Substitutions in a nanobody designed against an ArsR-type helix-turn-helix protein

The nanobody covered a surface made up of the target's N-terminal segment and first helix, a later helix leading into a strand, and an acidic loop with the helix that follows it. The target was an HTH arsR-type domain-containing protein from Actinomycetes. All structures and binding effects described here were predicted by computation, and none was measured in a laboratory.

Target sequence: MTLTRAERIELLQAVADPVRWAVLEELADTTKCVCDIRKRVPVPANLLSYHLKVLRDTGLVTATRRGRWIDYALADDARRLMHAALPGGPAEGPA

Starting nanobody sequence: QVQLQESGGGLVQPGGSLRLSCAASGTLADIDVVGWYRQAPGKERELVASINKRRIRLYAESVEGRFTISRDNVKNTLYLQMNSLKPEDTAMYYCRDQNYKSWGQGTQVTVSS

In silico complex, binder last:
Amino acid sequence: MTLTRAERIELLQAVADPVRWAVLEELADTTKCVCDIRKRVPVPANLLSYHLKVLRDTGLVTATRRGRWIDYALADDARRLMHAALPGGPAEGPA
Amino acid sequence: QVQLQESGGGLVQPGGSLRLSCAASGTLADIDVVGWYRQAPGKERELVASINKRRIRLYAESVEGRFTISRDNVKNTLYLQMNSLKPEDTAMYYCRDQNYKSWGQGTQVTVSS
């Protein structure tokens, strides 16, 4: 068993938002703190925190504390998760 | 920040089962993504299974249907139930915290007649 249909929909819903899409693009190749993300994704800090929580909870983004800073990165397997979530995705088990 | 300790490995015959445990020193519930990886001699370390806070589980194709990952935030422990073991599953198995990129020391699984 891999991803259920409900899990696949939840993952796709997490990706299918303009702000979250932009955040994923900013993190595609590098780790960034909130301030660096906001330079290219100019939304209020509380709104960005909400979107980051959605991405973290679904396993697309991870957070680490570095002193008083929080750094965000794509999870190791974020791209594999997104591909598995597509209808008819690779290694898909029963929906 | 979180330290990980694997256990439960051993020698088992083909078709057998093992359950690996990964005890976390910190709070497992605070880790966004945690999983099991393995490395056979002469091969790259590869994902076996991962689980996130929503308990969405991702498995490698080679273990699908045979392995089950689970996360017990009360016991602060990550599990890997490994059924129908094959010689190809022989490897050092590592628990990984994807937030801080930390690894446990590993537990050896050997599947051999």

Residues were numbered sequentially along each chain, without an antibody numbering scheme. Every substitution was made in the binder, and each mutant was compared with its parent, the best design up to that point.

Under V33I+Y100S, predicted binding was severely impaired. In the parent, V33 of CDR1 rested against target G59, while Y100 of CDR3 lay on target T64 and hydrogen-bonded to the backbone of R65. The mutant could not be placed reliably on the target, and the pair alone did not show which substitution was responsible.

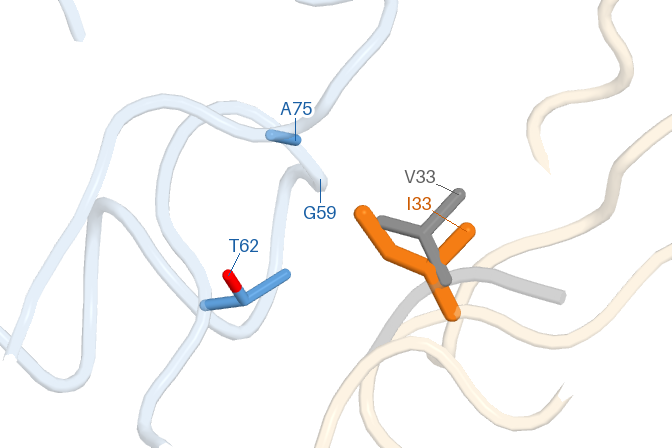
V33I near target G59, T62 and A75, with the old side chain gray, the new one orange and target residues blue. The close-ups each come from a single predicted structure, whose polar contacts are dashed; the description keeps to bonds found in a majority of the models.

Y100S by itself lowered predicted affinity, though less severely. Serine made no lasting target contact, presumably being too short to replace the ring on target T64 or reach R65. Binder N99 gained a backbone hydrogen bond to target T64 but left T62, and the salt bridge from binder K101 to target D76 disappeared.

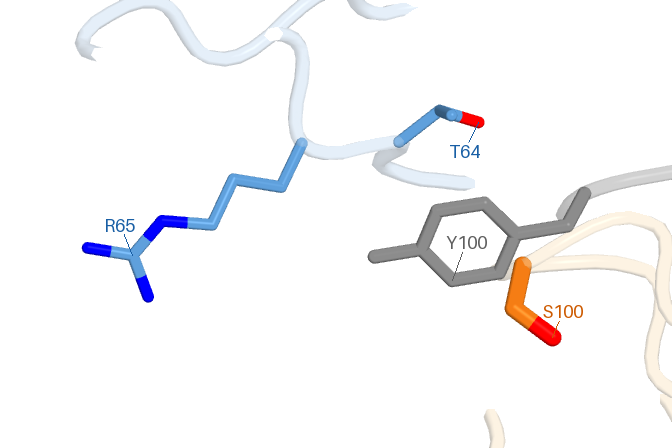
Y100S with target T64 and R65.

The effect of V33L was a large reduction in modelled binding. Leucine lay against target D76 and D77 instead of G59. Although some contacts formed elsewhere, binder R54 and Q98 lost hydrogen bonds to the backbones of target D57 and D76, respectively. The site probably had little room for anything larger than valine.

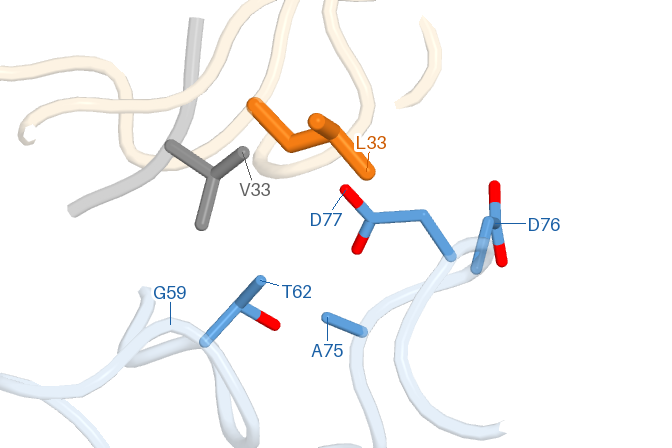
V33L with target G59, T62, A75, D76 and D77.

With D32E+R57K, predicted binding deteriorated sharply. D32 of CDR1 had formed a salt bridge with target R56, leaned on T62 and hydrogen-bonded to the backbone of A63, whereas R57 of CDR2 had only grazed target T2, L3 and E7. Both charges were conserved, yet no dependable complex emerged.

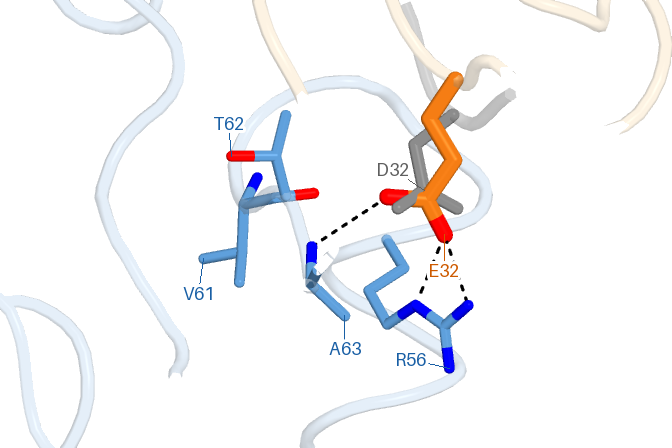
D32E with target R56, V61, T62 and A63.

Y59F left an about equally good predicted binder. The CDR2 tyrosine had only brushed target M1 and T2, and phenylalanine brushed M1 alone, suggesting that the hydroxyl contributed little. The parent was retained.

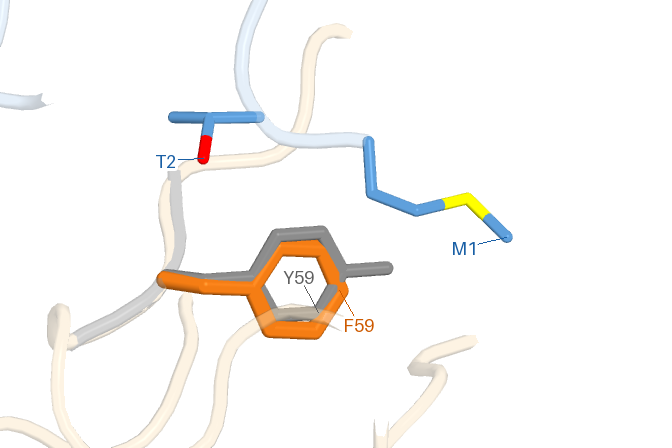
Y59F with target M1 and T2.

R57A+Y59T improved predicted binding and became the new parent. Alanine remained as loosely associated with target T2, L3 and E7 as arginine had been, but binder T59 formed a backbone-to-backbone hydrogen bond with target T2. Threonine favors an extended backbone and may have helped CDR2 pair with the target's N-terminus, although this mutant did not separate the two substitutions.

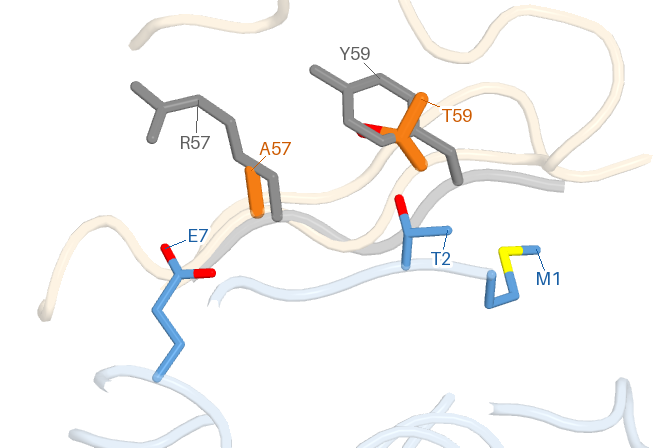
R57A+Y59T with target M1, T2 and E7.

Computed binding under L58T was greatly weakened. In the parent, this CDR2 leucine nestled among target M1, L3, D77 and L81, a mostly nonpolar cluster. The mutant had no credible bound structure, probably because the shorter, more polar threonine could not fill that space.

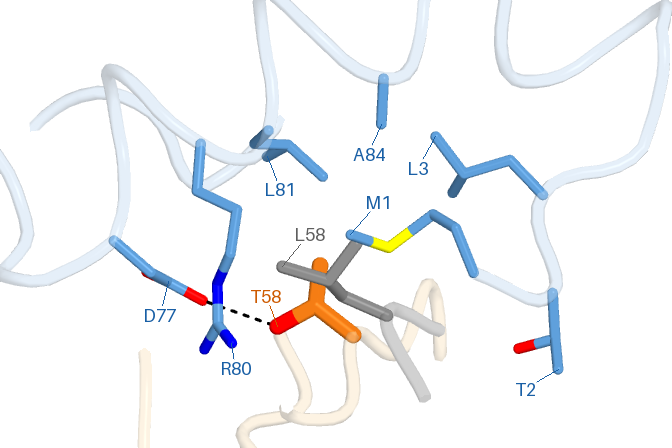
L58T with target M1, T2, L3, D77, R80, L81 and A84.

D32E alone lowered predicted affinity steeply and again yielded no dependable complex, so it could disrupt the model without R57K. Glutamate keeps the charge but adds a methylene group, which plausibly prevented it from meeting target R56 and the A63 backbone at once, as aspartate had.

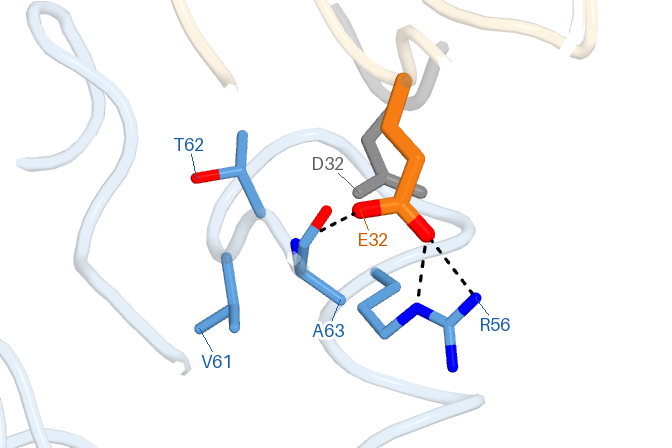
D32E with target R56, V61, T62 and A63.

Relative to the parent, K53Q enhanced modelled binding and was carried forward. The CDR2 lysine had placed its positive charge close to target R56. Neutral glutamine lay against target D57, and the two backbones formed a hydrogen bond. Relief of charge repulsion was a likely reason for the gain.

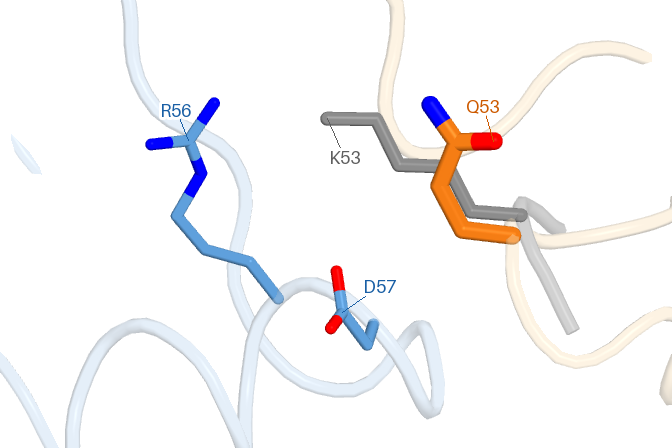
K53Q with target R56 and D57.

With the reversion T59Y, predicted binding fell far below that of the parent. The backbone hydrogen bonding to target T2 vanished, and tyrosine made only glancing contact with M1. Binder L47 shifted from target M1 to D77 and R80, and binder Y37 replaced S50 as a hydrogen-bond partner of target D77. Because binder A57 was unchanged, this mutant showed that threonine mattered in its own right.

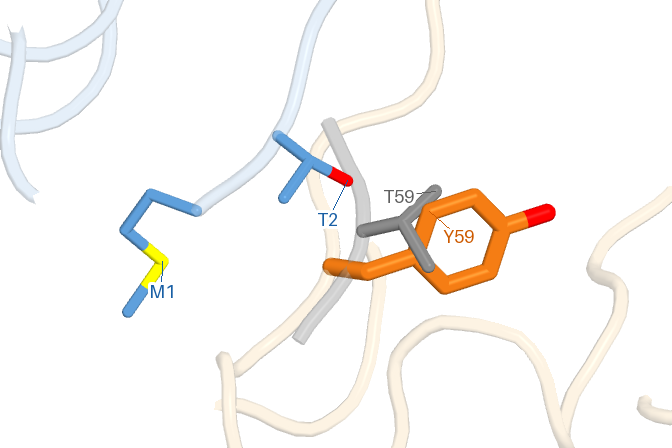
T59Y with target M1 and T2.

L58N+N99E produced a much weaker predicted binder. It put a polar amide into the cluster around target L3 and L81, and a charge into CDR3 where N99 had touched target T62 and hydrogen-bonded to the A63 backbone. No bound arrangement could be trusted, and the two effects could not be disentangled.

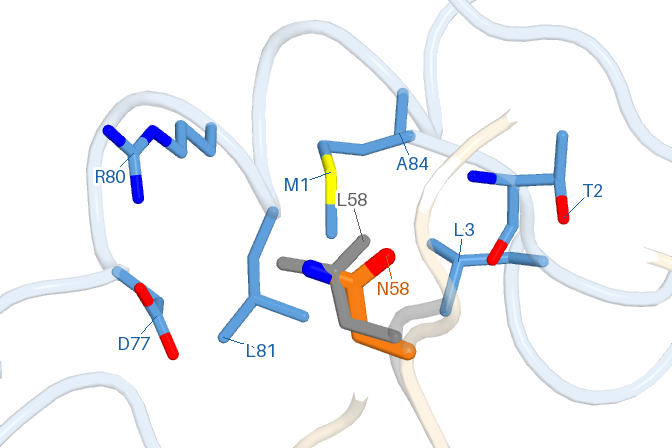
L58N, overlaid on the earlier design's pose, with target M1, T2, L3, D77, R80, L81 and A84.

R96K scarcely moved predicted binding. Lysine preserved the salt bridge from this CDR3 position to target D76, suggesting that either positive side chain would serve. The parent kept arginine.

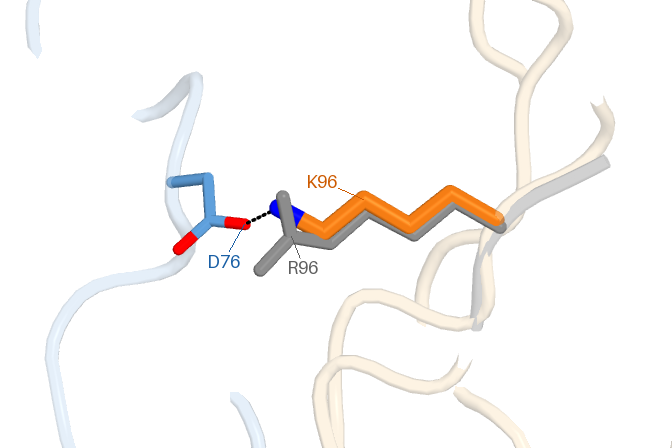
R96K with target D76.

Modelled binding under L58E was severely impaired, and the complex could not be placed with confidence. Glutamate would have brought a negative charge among target M1, L3 and L81 and next to the acidic D77. As with threonine, losing a well-fitted hydrophobic side chain was the likely cause.

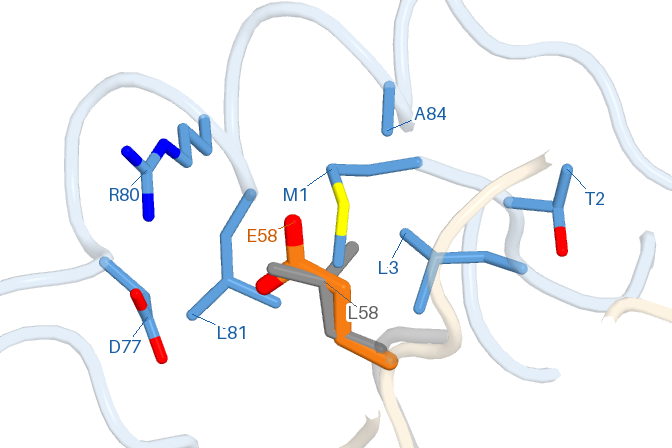
L58E, overlaid on the earlier design's pose, with target M1, T2, L3, D77, R80, L81 and A84.

A57R+K101N lowered predicted affinity considerably. Arginine kept the backbone hydrogen bond that binder A57 by then made to target E7, but asparagine in CDR3 lost the lysine's salt bridge to target D76 and found no steady partner. Binder T59 also lost a hydrogen bond to target T2, and binder E61 left target M1. Either substitution, or both, could have caused the decline.

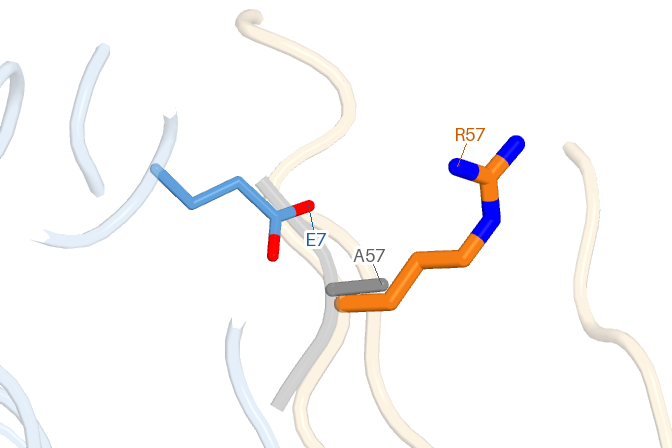
A57R with target E7.

The effect of I56L+T59P was a large drop in computed binding. I56 of CDR2 had fitted against target E7, E10, L11 and T58, whereas leucine touched L3 and E7. Proline, which lacks a backbone NH, still touched target T2 but no longer hydrogen-bonded to it, making a backbone hydrogen bond to target R80 instead. Both changes rearranged CDR2 contacts, and their separate costs were unknown.

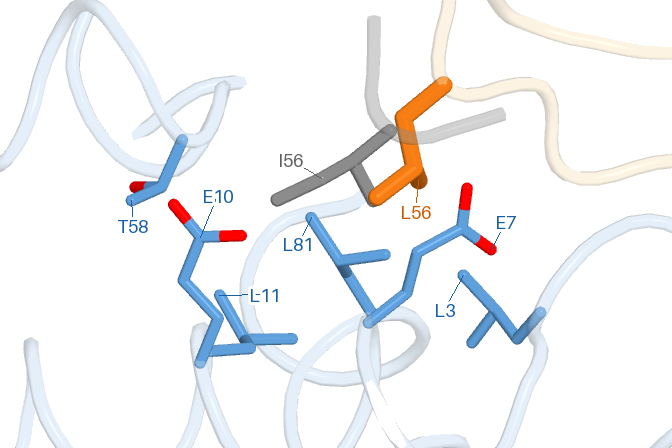
I56L with target L3, E7, E10, L11, T58 and L81.

With V33Y+L58N, predicted binding deteriorated markedly and no reliable complex was obtained. A large ring replaced the valine facing target G59, and an amide replaced the leucine beside target L3 and L81. Crowding and lost hydrophobic contact were both consistent with earlier mutants, but neither was isolated here.

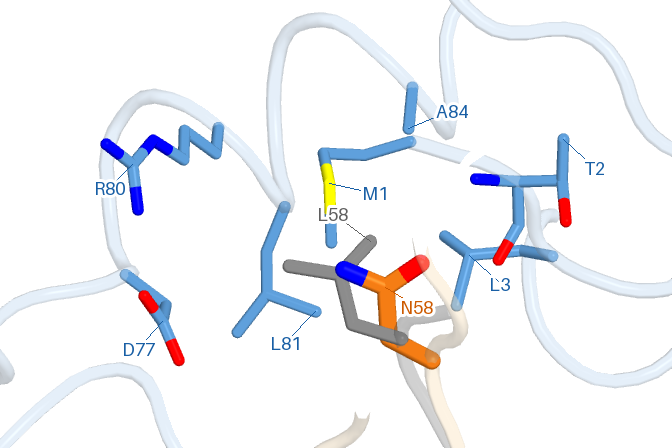
L58N, overlaid on the earlier design's pose, with target M1, T2, L3, D77, R80, L81 and A84.

N52S gave a stronger predicted binder and became the parent. The CDR2 asparagine had touched target D57, T58 and G59 and hydrogen-bonded to the T58 backbone. Serine bonded to the backbone of target D57 instead and still touched target T58, which binder R54 no longer did. The smaller side chain may have fitted this helix end more easily, though the contacts alone did not explain the gain.

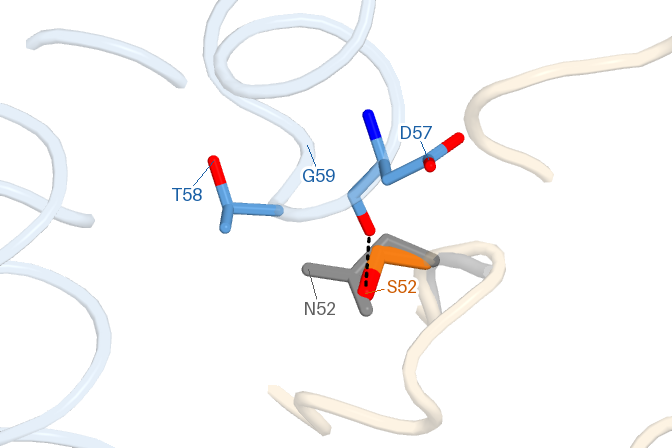
N52S with target D57, T58 and G59.

I56E greatly impaired predicted binding, leaving no trustworthy bound structure. Isoleucine had covered target L11 and T58 between the acidic E7 and E10. Glutamate would probably have been repelled by those acids while offering less nonpolar surface.

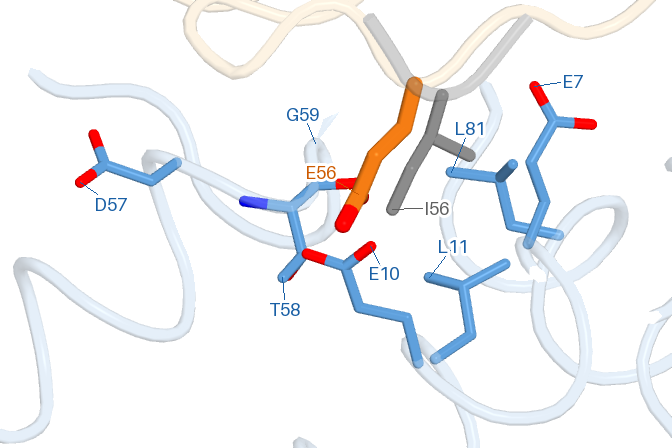
I56E, overlaid on the earlier design's pose, with target E7, E10, L11, D57, T58, G59 and L81.

Modelled binding under I56F was reduced, though less than under I56E. Phenylalanine touched the same target residues as isoleucine, but binder S52, R54 and L58 lost their packing against target T58, E10 and D77, respectively. New contacts from binder Y37 and L47 to target D77 evidently did not compensate. The ring seemed to suit the site's chemistry while displacing its neighbors.

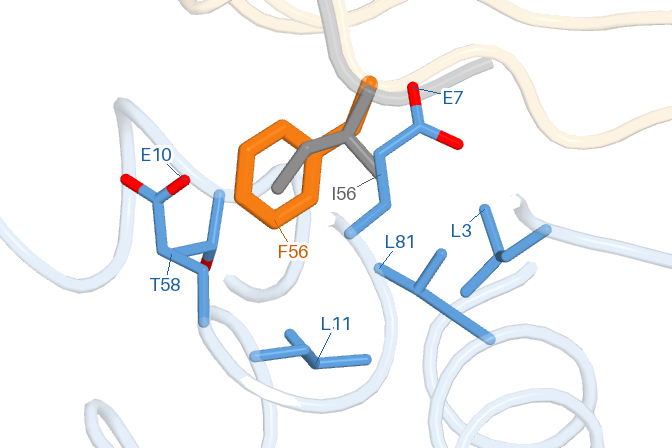
I56F with target L3, E7, E10, L11, T58 and L81.

The best design overall carried N52S+K53Q+R57A+Y59T, all in CDR2. It was predicted to bind far better than the starting nanobody, and its interface was modelled with confidence.

Final nanobody sequence: QVQLQESGGGLVQPGGSLRLSCAASGTLADIDVVGWYRQAPGKERELVASISQRRIALTAESVEGRFTISRDNVKNTLYLQMNSLKPEDTAMYYCRDQNYKSWGQGTQVTVSS

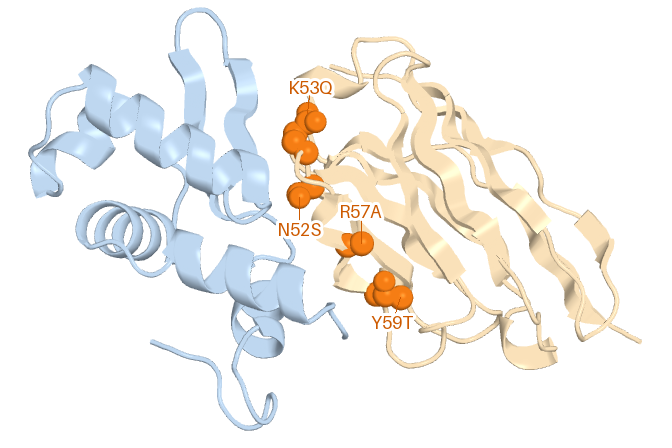
The whole final complex, with the target pale blue, the binder pale orange and side chains that differ from the start as orange spheres.

In sum, the predictions favored a binder with two closely fitted aliphatic side chains in CDR2: I56 against the target's first helix, and L58 among target M1, L3 and L81. Around them they favored threonine at binder position 59 for backbone pairing with target T2, a small serine at 52, and neutral glutamine at 53 near target R56. Alanine at binder position 57 accompanied these, but its own contribution was never isolated. Binder R54 formed a salt bridge with target E10, although it was not varied.

In CDR1 the models preferred the short acid D32 facing target R56 and the compact V33 facing target G59. In CDR3 they preferred tyrosine to serine at 100, over target T64, and accepted arginine or lysine at 96 beside target D76, which binder K101 also engaged. They disfavored polar or acidic replacements for the CDR2 hydrophobes, extra length or bulk at binder positions 32, 33 and 56, an aromatic ring at 59, and a positive charge next to target R56.